The target is the tyrosine recombinase XerC from Ruminobacter.

Target sequence: MQNTKYSLFYEEVSDFINYLTYEKRYSAHTVKSYERELHHFIEVLNKKLSELTSFADASEHDLRLGIRETTSLVSDKENISNRSRAHLVSTLKSFYKYLVLMGQIKINPMADIKTPKFTADLPAYLTYEQFEKLSRLPDDPSPKDYRDRAIVELLFASGVRVSELVSIQISDIDFEKMEIRIIGKGNKERIVPFGSYSLQAMMEWFAVRDLLAAPDCDYLFVNRFGEQMTTRAVQISIKKMGLTADIPLKITPHKLRHSFATEMLAGGADIRVVQEILGHTSLSVTQIYLHLDIERLKDVYTKAHPLALMDGNTSEQKE

Starting minibinder sequence: LRDRDKILPFTDLLFGDDGISYYYALVVLILEEDGSVKPYEKEFPAEEFTEEDEEEAVDEFADQ

The predicted pose of the binder on its target:
């Protein structure tokens, strides 16, 4: 057993880890994950390909064997096996791109190795037609039906979290300006716009809200006891609406928030505006873009969101 | 690879189909140069989701 022959492997990985840390500025978690995975891969190579002493000398064939051996102990579940292989292949591709960049090799032996797919290429989010079906009132609608449509319309219009939606109080809404004050994680406040379609849905809910709401309840949306709704209750109601509308997708508040973000970006909204409306979503990305004024935010929203305006002079996208 | 200014991650805490458990849904939207939006989505049991999981996903997709 040659325990001193693999020293080149660990030096090669250490140099890559320094590159990721100081040049690419990857998070400590990501760097440690790559290091752990590459160290495990070295152990497999030492065991199964004992004459190989450097990643720079590895052929495509050597790497395919190493990948197979590393992932051979994964569960019989095919999806889990593909996820493990995809992560390892991605790490090796990143590492070998680095070796080429640094001039340590000229030909990338990972170039023809395909990453196994484990993520759906097209996550299920609502089309405009599906959303229209989802938000349609039934015949002879109850107060609950008006409430549930207003919930769905507002989630799609404003991209708020379900936990934020259930906490909205009537005093947080400016109906003239079509703005809502949202208090998110850490008591951080933001103002989100909403559109004419959701305004109409909320006005129709207000016409019947007092049939459900307890005296002195200030929450916009109330349960059958007239009190603040839970996030679970909203999720159940939305799931039922999706089934009634015969939509082939499981409908959740998350899918509506995903559809909001996708439609805003597709409509040409600046990503920083969408981030501001959604609230802070990541420590590594969001800290640069905190200071948009409300007038610019509303202008971007009105131009990008398909349901911002009902005005007959403002046509829908025809493309 | 991808510019970090073109990446929009967000998470939601959702109630599971079993009526008992919660899970986190992470979406990462990537704005391509042609204006199209490429989504990536991943789910975590609530007890297994960490800030580091989000950071890893963003870093990996930034290099795609």

All structures and binding effects described here are computed, and none has been measured.

The first design, F15Y+A25S, is predicted to be neutral. On the binder's first strand, Y15 lies against target R232 and makes a backbone hydrogen bond to Q235, just as F15 does. On the second strand, S25 keeps the alanine's contact with target H254 and adds a hydrogen bond to it, with no net benefit for the pair. The starting minibinder remains the parent sequence, the one to which new substitutions are applied.

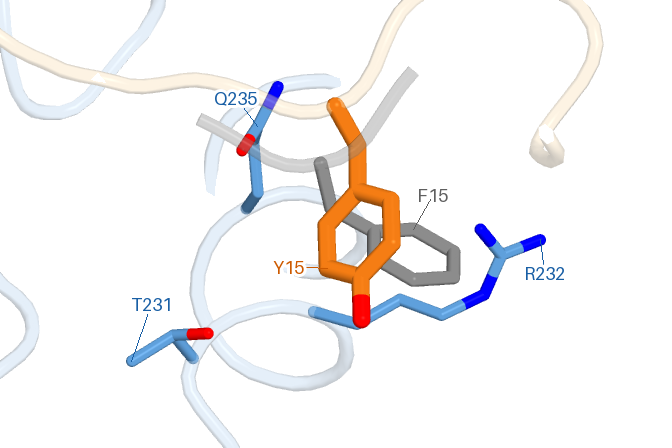
F15Y beside target T231, R232 and Q235, with the old side chain in gray, the new one in orange and target residues in blue. In every panel, a dashed line is a polar contact in that particular model; a bond that most other predictions lack is treated as absent in the text.

D12N+D59N gives a large predicted loss. In the parent sequence, D12 on the first strand forms a salt bridge with target R257 and a hydrogen bond to H254, while D59 in the binder's helix has no stable contact. The variant cannot be placed reliably on the target. Removing the charge that pairs with R257 is the likelier cause, although neither substitution is tested alone.

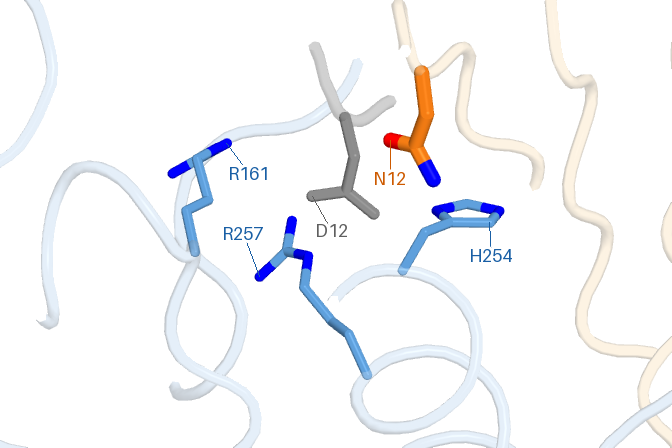
D12N overlaid on the parent pose, near target R161, H254 and R257.

D53K+E60F, with both substitutions in the helix, is predicted to bind more tightly. Position 53 makes no lasting contact as either residue, and F60 only grazes target F118, where E60 had no stable partner. The binder shifts, however, bringing its Y40 against target F118 and its E54 into a hydrogen bond with target T281. The gain may come from this repositioning more than from either new side chain. This design becomes the parent sequence.

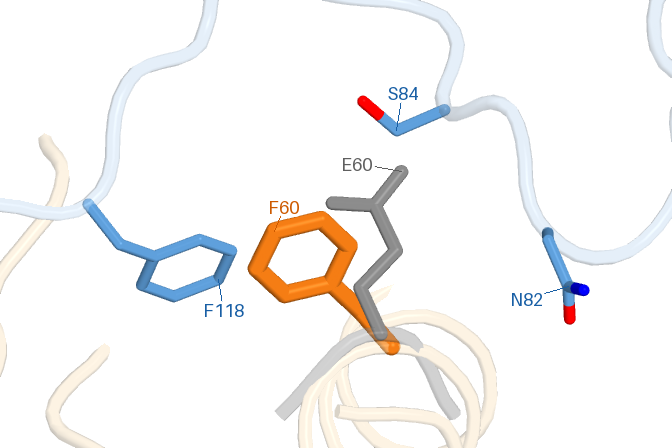
E60F near target N82, S84 and F118, with the previous binder overlaid on the new pose.

F10Y+E48K ranks worse than the new parent sequence. Binder F10, on the first strand, sits among target H254, R257, H258, A261 and L278. Tyrosine adds a hydrogen bond to H258, but the pose moves and the ring loses H254 and R257, which suggests that the hydroxyl is accommodated at the expense of packing. Binder loop position 48 has no persistent contact before or after.

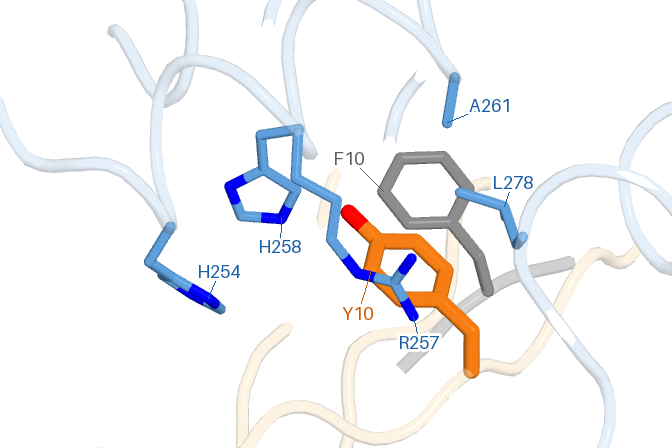
F10Y among target H254, R257, H258, A261 and L278.

F10Y+Y40F is predicted to be deleterious. Binder Y10 again bonds to target H258 and loses H254, though it keeps R257 here. On the third strand, Y40 rests against target F118 and A120, whereas F40 only brushes L122. In the shifted pose, binder F15 also gives up its backbone hydrogen bond to target Q235. Either substitution could contribute.

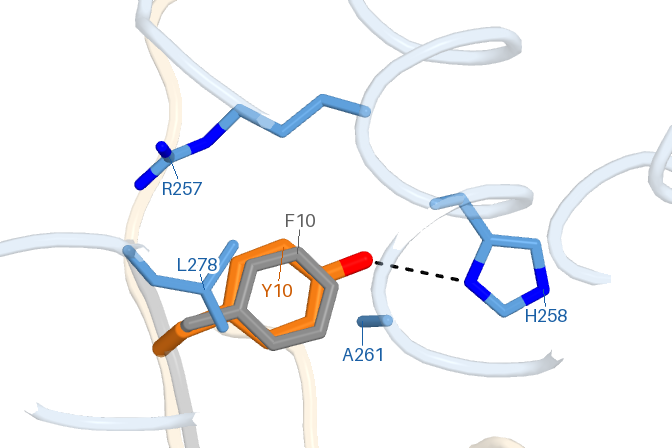
F10Y with target R257, H258, A261 and L278, the previous binder overlaid on the new pose.

F10Y+L14M scores below the parent sequence. On the first strand, L14 touches target Q235 and H254, while methionine keeps only H254. Binder Y10 trades its packing against target H254 and R257 for the hydrogen bond to H258. F10Y is never tested alone, but its poorer ranking with each different partner suggests that this partly nonpolar pocket prefers the plain phenyl ring.

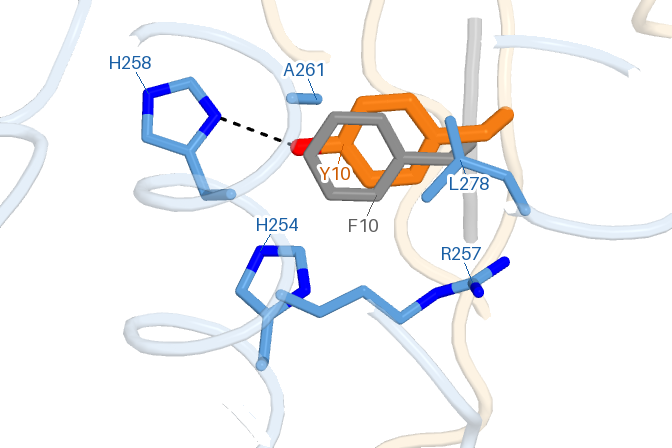
F10Y surrounded by target H254, R257, H258, A261 and L278.

D17T+E41D is predicted to bind much more weakly. In the parent sequence, loop residue D17 forms a salt bridge with target K250, and E41 on the third strand pairs its backbone with target T119 and hydrogen bonds to H254. Threonine removes the charge at 17, and aspartate shortens the reach at 41. Both could matter, and the variant has no trustworthy pose to help separate them.

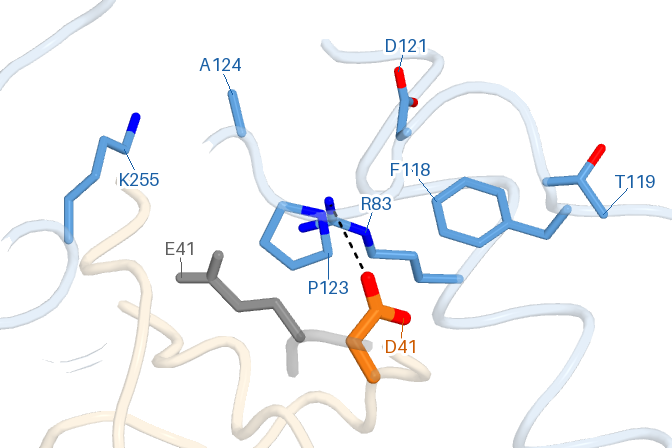
E41D with target R83, F118, T119, D121, P123, A124 and K255.

For D12E+F49Y, the result is a predicted loss. Binder E12 retains the salt bridge to target R257 but lacks the hydrogen bond to H254, and the pose shifts. Loop position 49 merely exchanges a faint contact with target T281 for one with K185. Charge alone may therefore be insufficient at 12, where the shorter aspartate seems to fit both partners better.

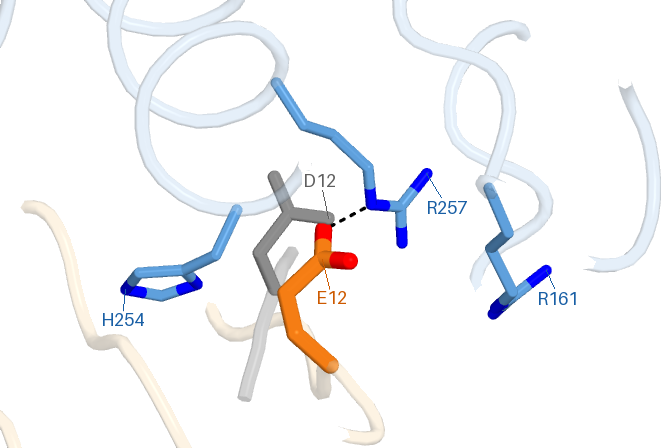
D12E next to target R161, H254 and R257.

L8P+F15P ranks far worse. Binder L8 normally fills a mostly hydrophobic patch formed by target L265, I271, V274, Q275 and L278, and binder F15 contacts target R232 and Q235. No dependable complex emerges for the variant. Proline lacks an amide hydrogen and restricts the backbone, so placing it at both sites plausibly distorts the first strand as well as removing side-chain packing.

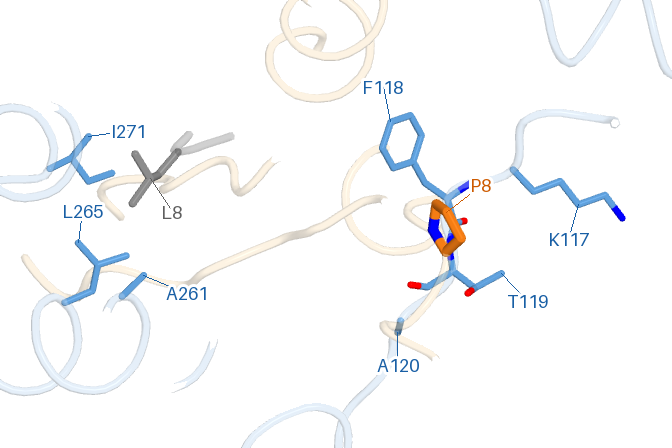
L8P overlaid on the parent pose, with target K117, F118, T119, A120, A261, L265 and I271.

L8F+T11Q is predicted to be strongly deleterious. Phenylalanine keeps position 8 hydrophobic, but its rigid ring may not fit where leucine lies between target L265 and L278. Binder T11 makes a backbone hydrogen bond to target R257, and glutamine, which favors strands less, could unsettle it. The variant's placement is too uncertain to confirm either explanation.

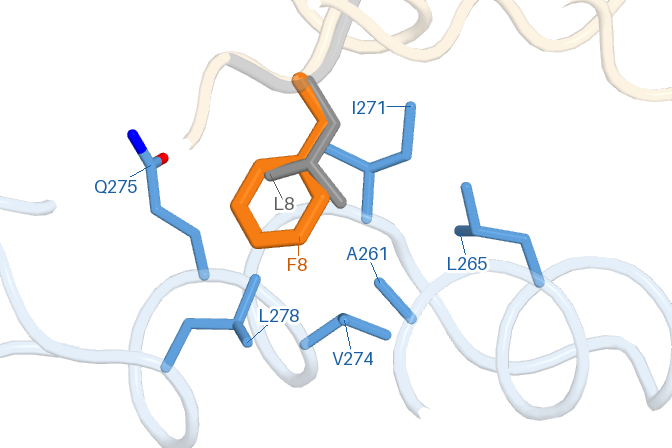
L8F overlaid on the parent pose, among target A261, L265, I271, V274, Q275 and L278.

L29Y+E41D scores far below the parent sequence. L29, on the second strand, nestles against target H258, A261 and L265, where a larger, more polar tyrosine may be hard to fit. The shorter acid at binder position 41 may also fail to reach target H254. Neither design containing E41D yields a reliable pose, which casts suspicion on that substitution without isolating it.

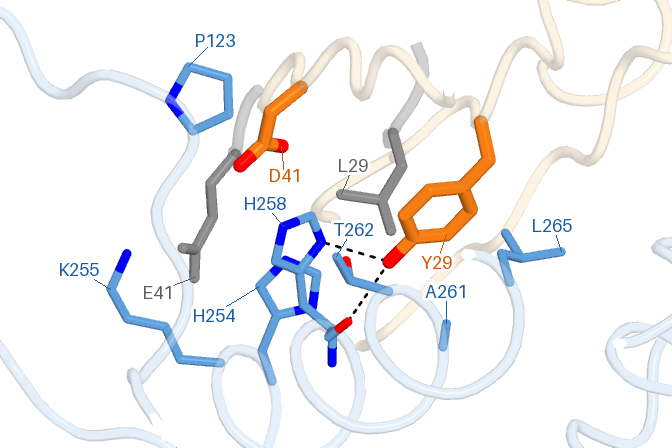
L29Y+E41D with target P123, H254, K255, H258, A261, T262 and L265.

D12Y+Y40F brings a large predicted loss. Tyrosine at 12 cannot make the salt bridge to target R257 and puts a bulky ring beside H254, while Y40F strips the hydroxyl from the ring lying against target F118 and A120. The new contacts cannot be assigned with confidence, but the result agrees with the other replacements of D12 in pointing to a need for a short acid.

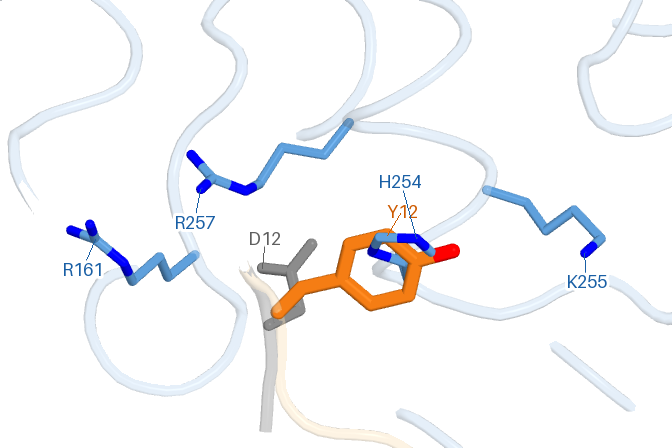
D12Y overlaid on the parent pose, near target R161, H254, K255 and R257.

With L8I+Y40N, the binder is predicted to bind far more weakly. Isoleucine branches closer to the backbone than leucine and may fill the patch around target I271 and V274 less well. Asparagine at 40 removes the aromatic surface that meets target F118. There is no well-defined pose, so the loss cannot be pinned on either change.

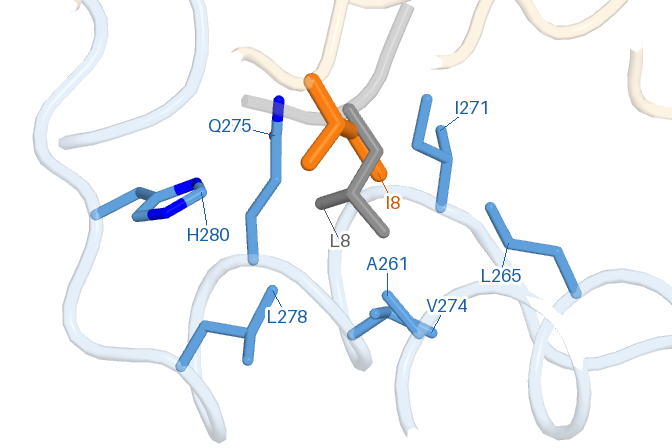
L8I with target A261, L265, I271, V274, Q275, L278 and H280.

D17E+V27S gives a large predicted gain. On the second strand, V27 simply rests against target H254 and H258, whereas S27 hydrogen bonds to both and stays in contact with H258. A small hydroxyl side chain plausibly suits these imidazoles better than a nonpolar one. In the loop, the longer E17 moves its salt bridge from target K250 to K239. Binder L14, L29 and V37 also gain contacts with target T252, T262 and A266, respectively, while binder E41 loses its hydrogen bond to H254, so that bond appears dispensable here. The two substitutions cannot be credited separately, and both enter the parent sequence.

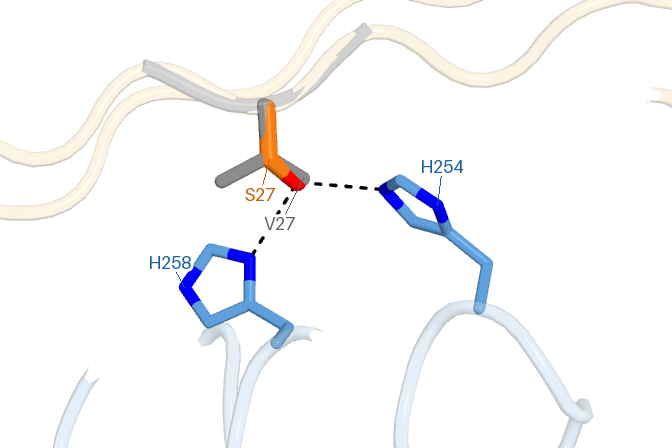
V27S beside target H254 and H258, with the previous binder overlaid on the new pose.

K6N+P39N is predicted to be beneficial. Loop position 6 only skims target I271 as either residue. On the third strand, P39 touches target A124, while N39 lies against Y125 and H258 and hydrogen bonds to H258 and T262. An amide can both donate and accept hydrogen bonds, which may suit this polar spot. The binder's N-terminus also gains contacts, L1 with target S94 and D3 with target Y26 and S27, so the benefit need not come from N39 alone. Both substitutions are carried forward.

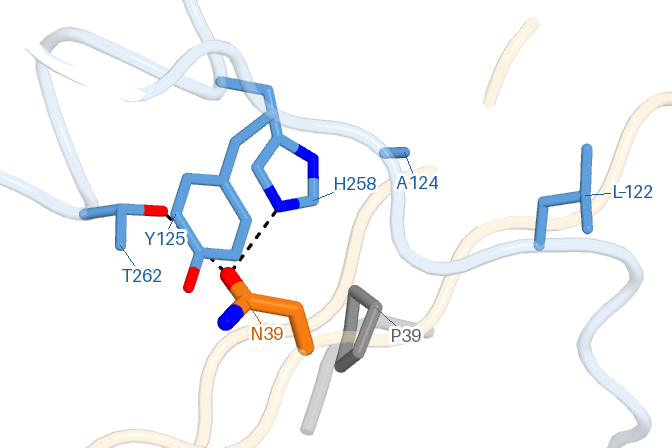
P39N with target L122, A124, Y125, H258 and T262.

D3W+F61M ranks worse than this updated parent sequence. Binder D3, in the N-terminal loop, hydrogen bonds to target T30 and the backbone of target S27. Tryptophan instead lies against target V285, and in the shifted pose binder L1 and R4 lose their packing. In the helix, F61 contacts target F118, but M61 has no stable partner. Displacement of the N-terminus and loss of the aromatic contact could both contribute, and neither substitution is kept.

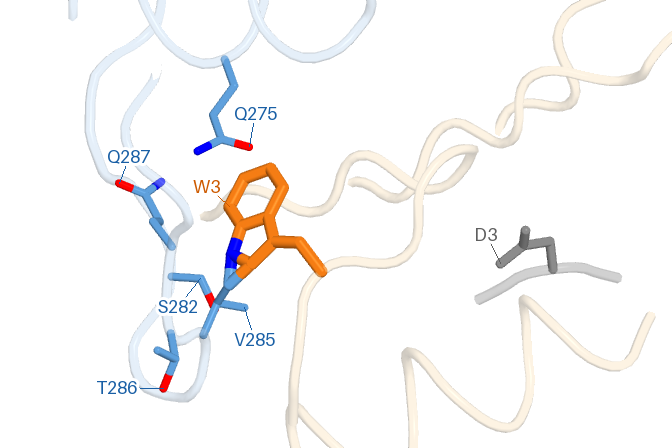
D3W near target Q275, S282, V285, T286 and Q287, with the previous binder overlaid on the new pose.

The best design overall carries K6N+D17E+V27S+P39N+D53K+E60F. It ranks far better than the start, and its interface is predicted with confidence.

Final sequence: LRDRDNILPFTDLLFGEDGISYYYALSVLILEEDGSVKNYEKEFPAEEFTEEKEEEAVDFFADQ

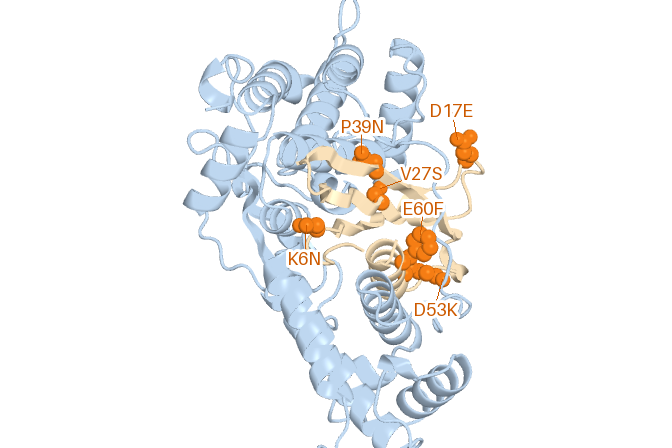
The whole final complex, with the target in pale blue, the binder in pale orange and side chains that differ from the start as orange spheres.

Against XerC, the predictions favor a binder whose strands cover the target from H254 to L278 with closely fitted side chains. The nonpolar part takes leucine at binder position 8, phenylalanine at 10 and leucine at 29. The polar part favors short hydrogen-bonding residues: aspartate at 12 for target R257 and H254, serine at 27 for H254 and H258, and asparagine at 39 for H258 and T262. Around this core, the best design has an acid at 17 facing a target lysine, glutamate at 41 paired with target K255, aspartate at 3 near target T30, and aromatic rings at 40, 60 and 61 around target F118.

The predictions disfavor prolines in the first strand, a hydroxyl on the ring at 10, any tested replacement of D12, reshaped or larger side chains at 8 and 29, replacement of Y40, and a shorter acid at 41. Because every design changes two positions, these single-position preferences remain inferences. An added hydrogen bond does not guarantee a predicted gain, and it looks most useful where the surrounding packing is preserved or extended.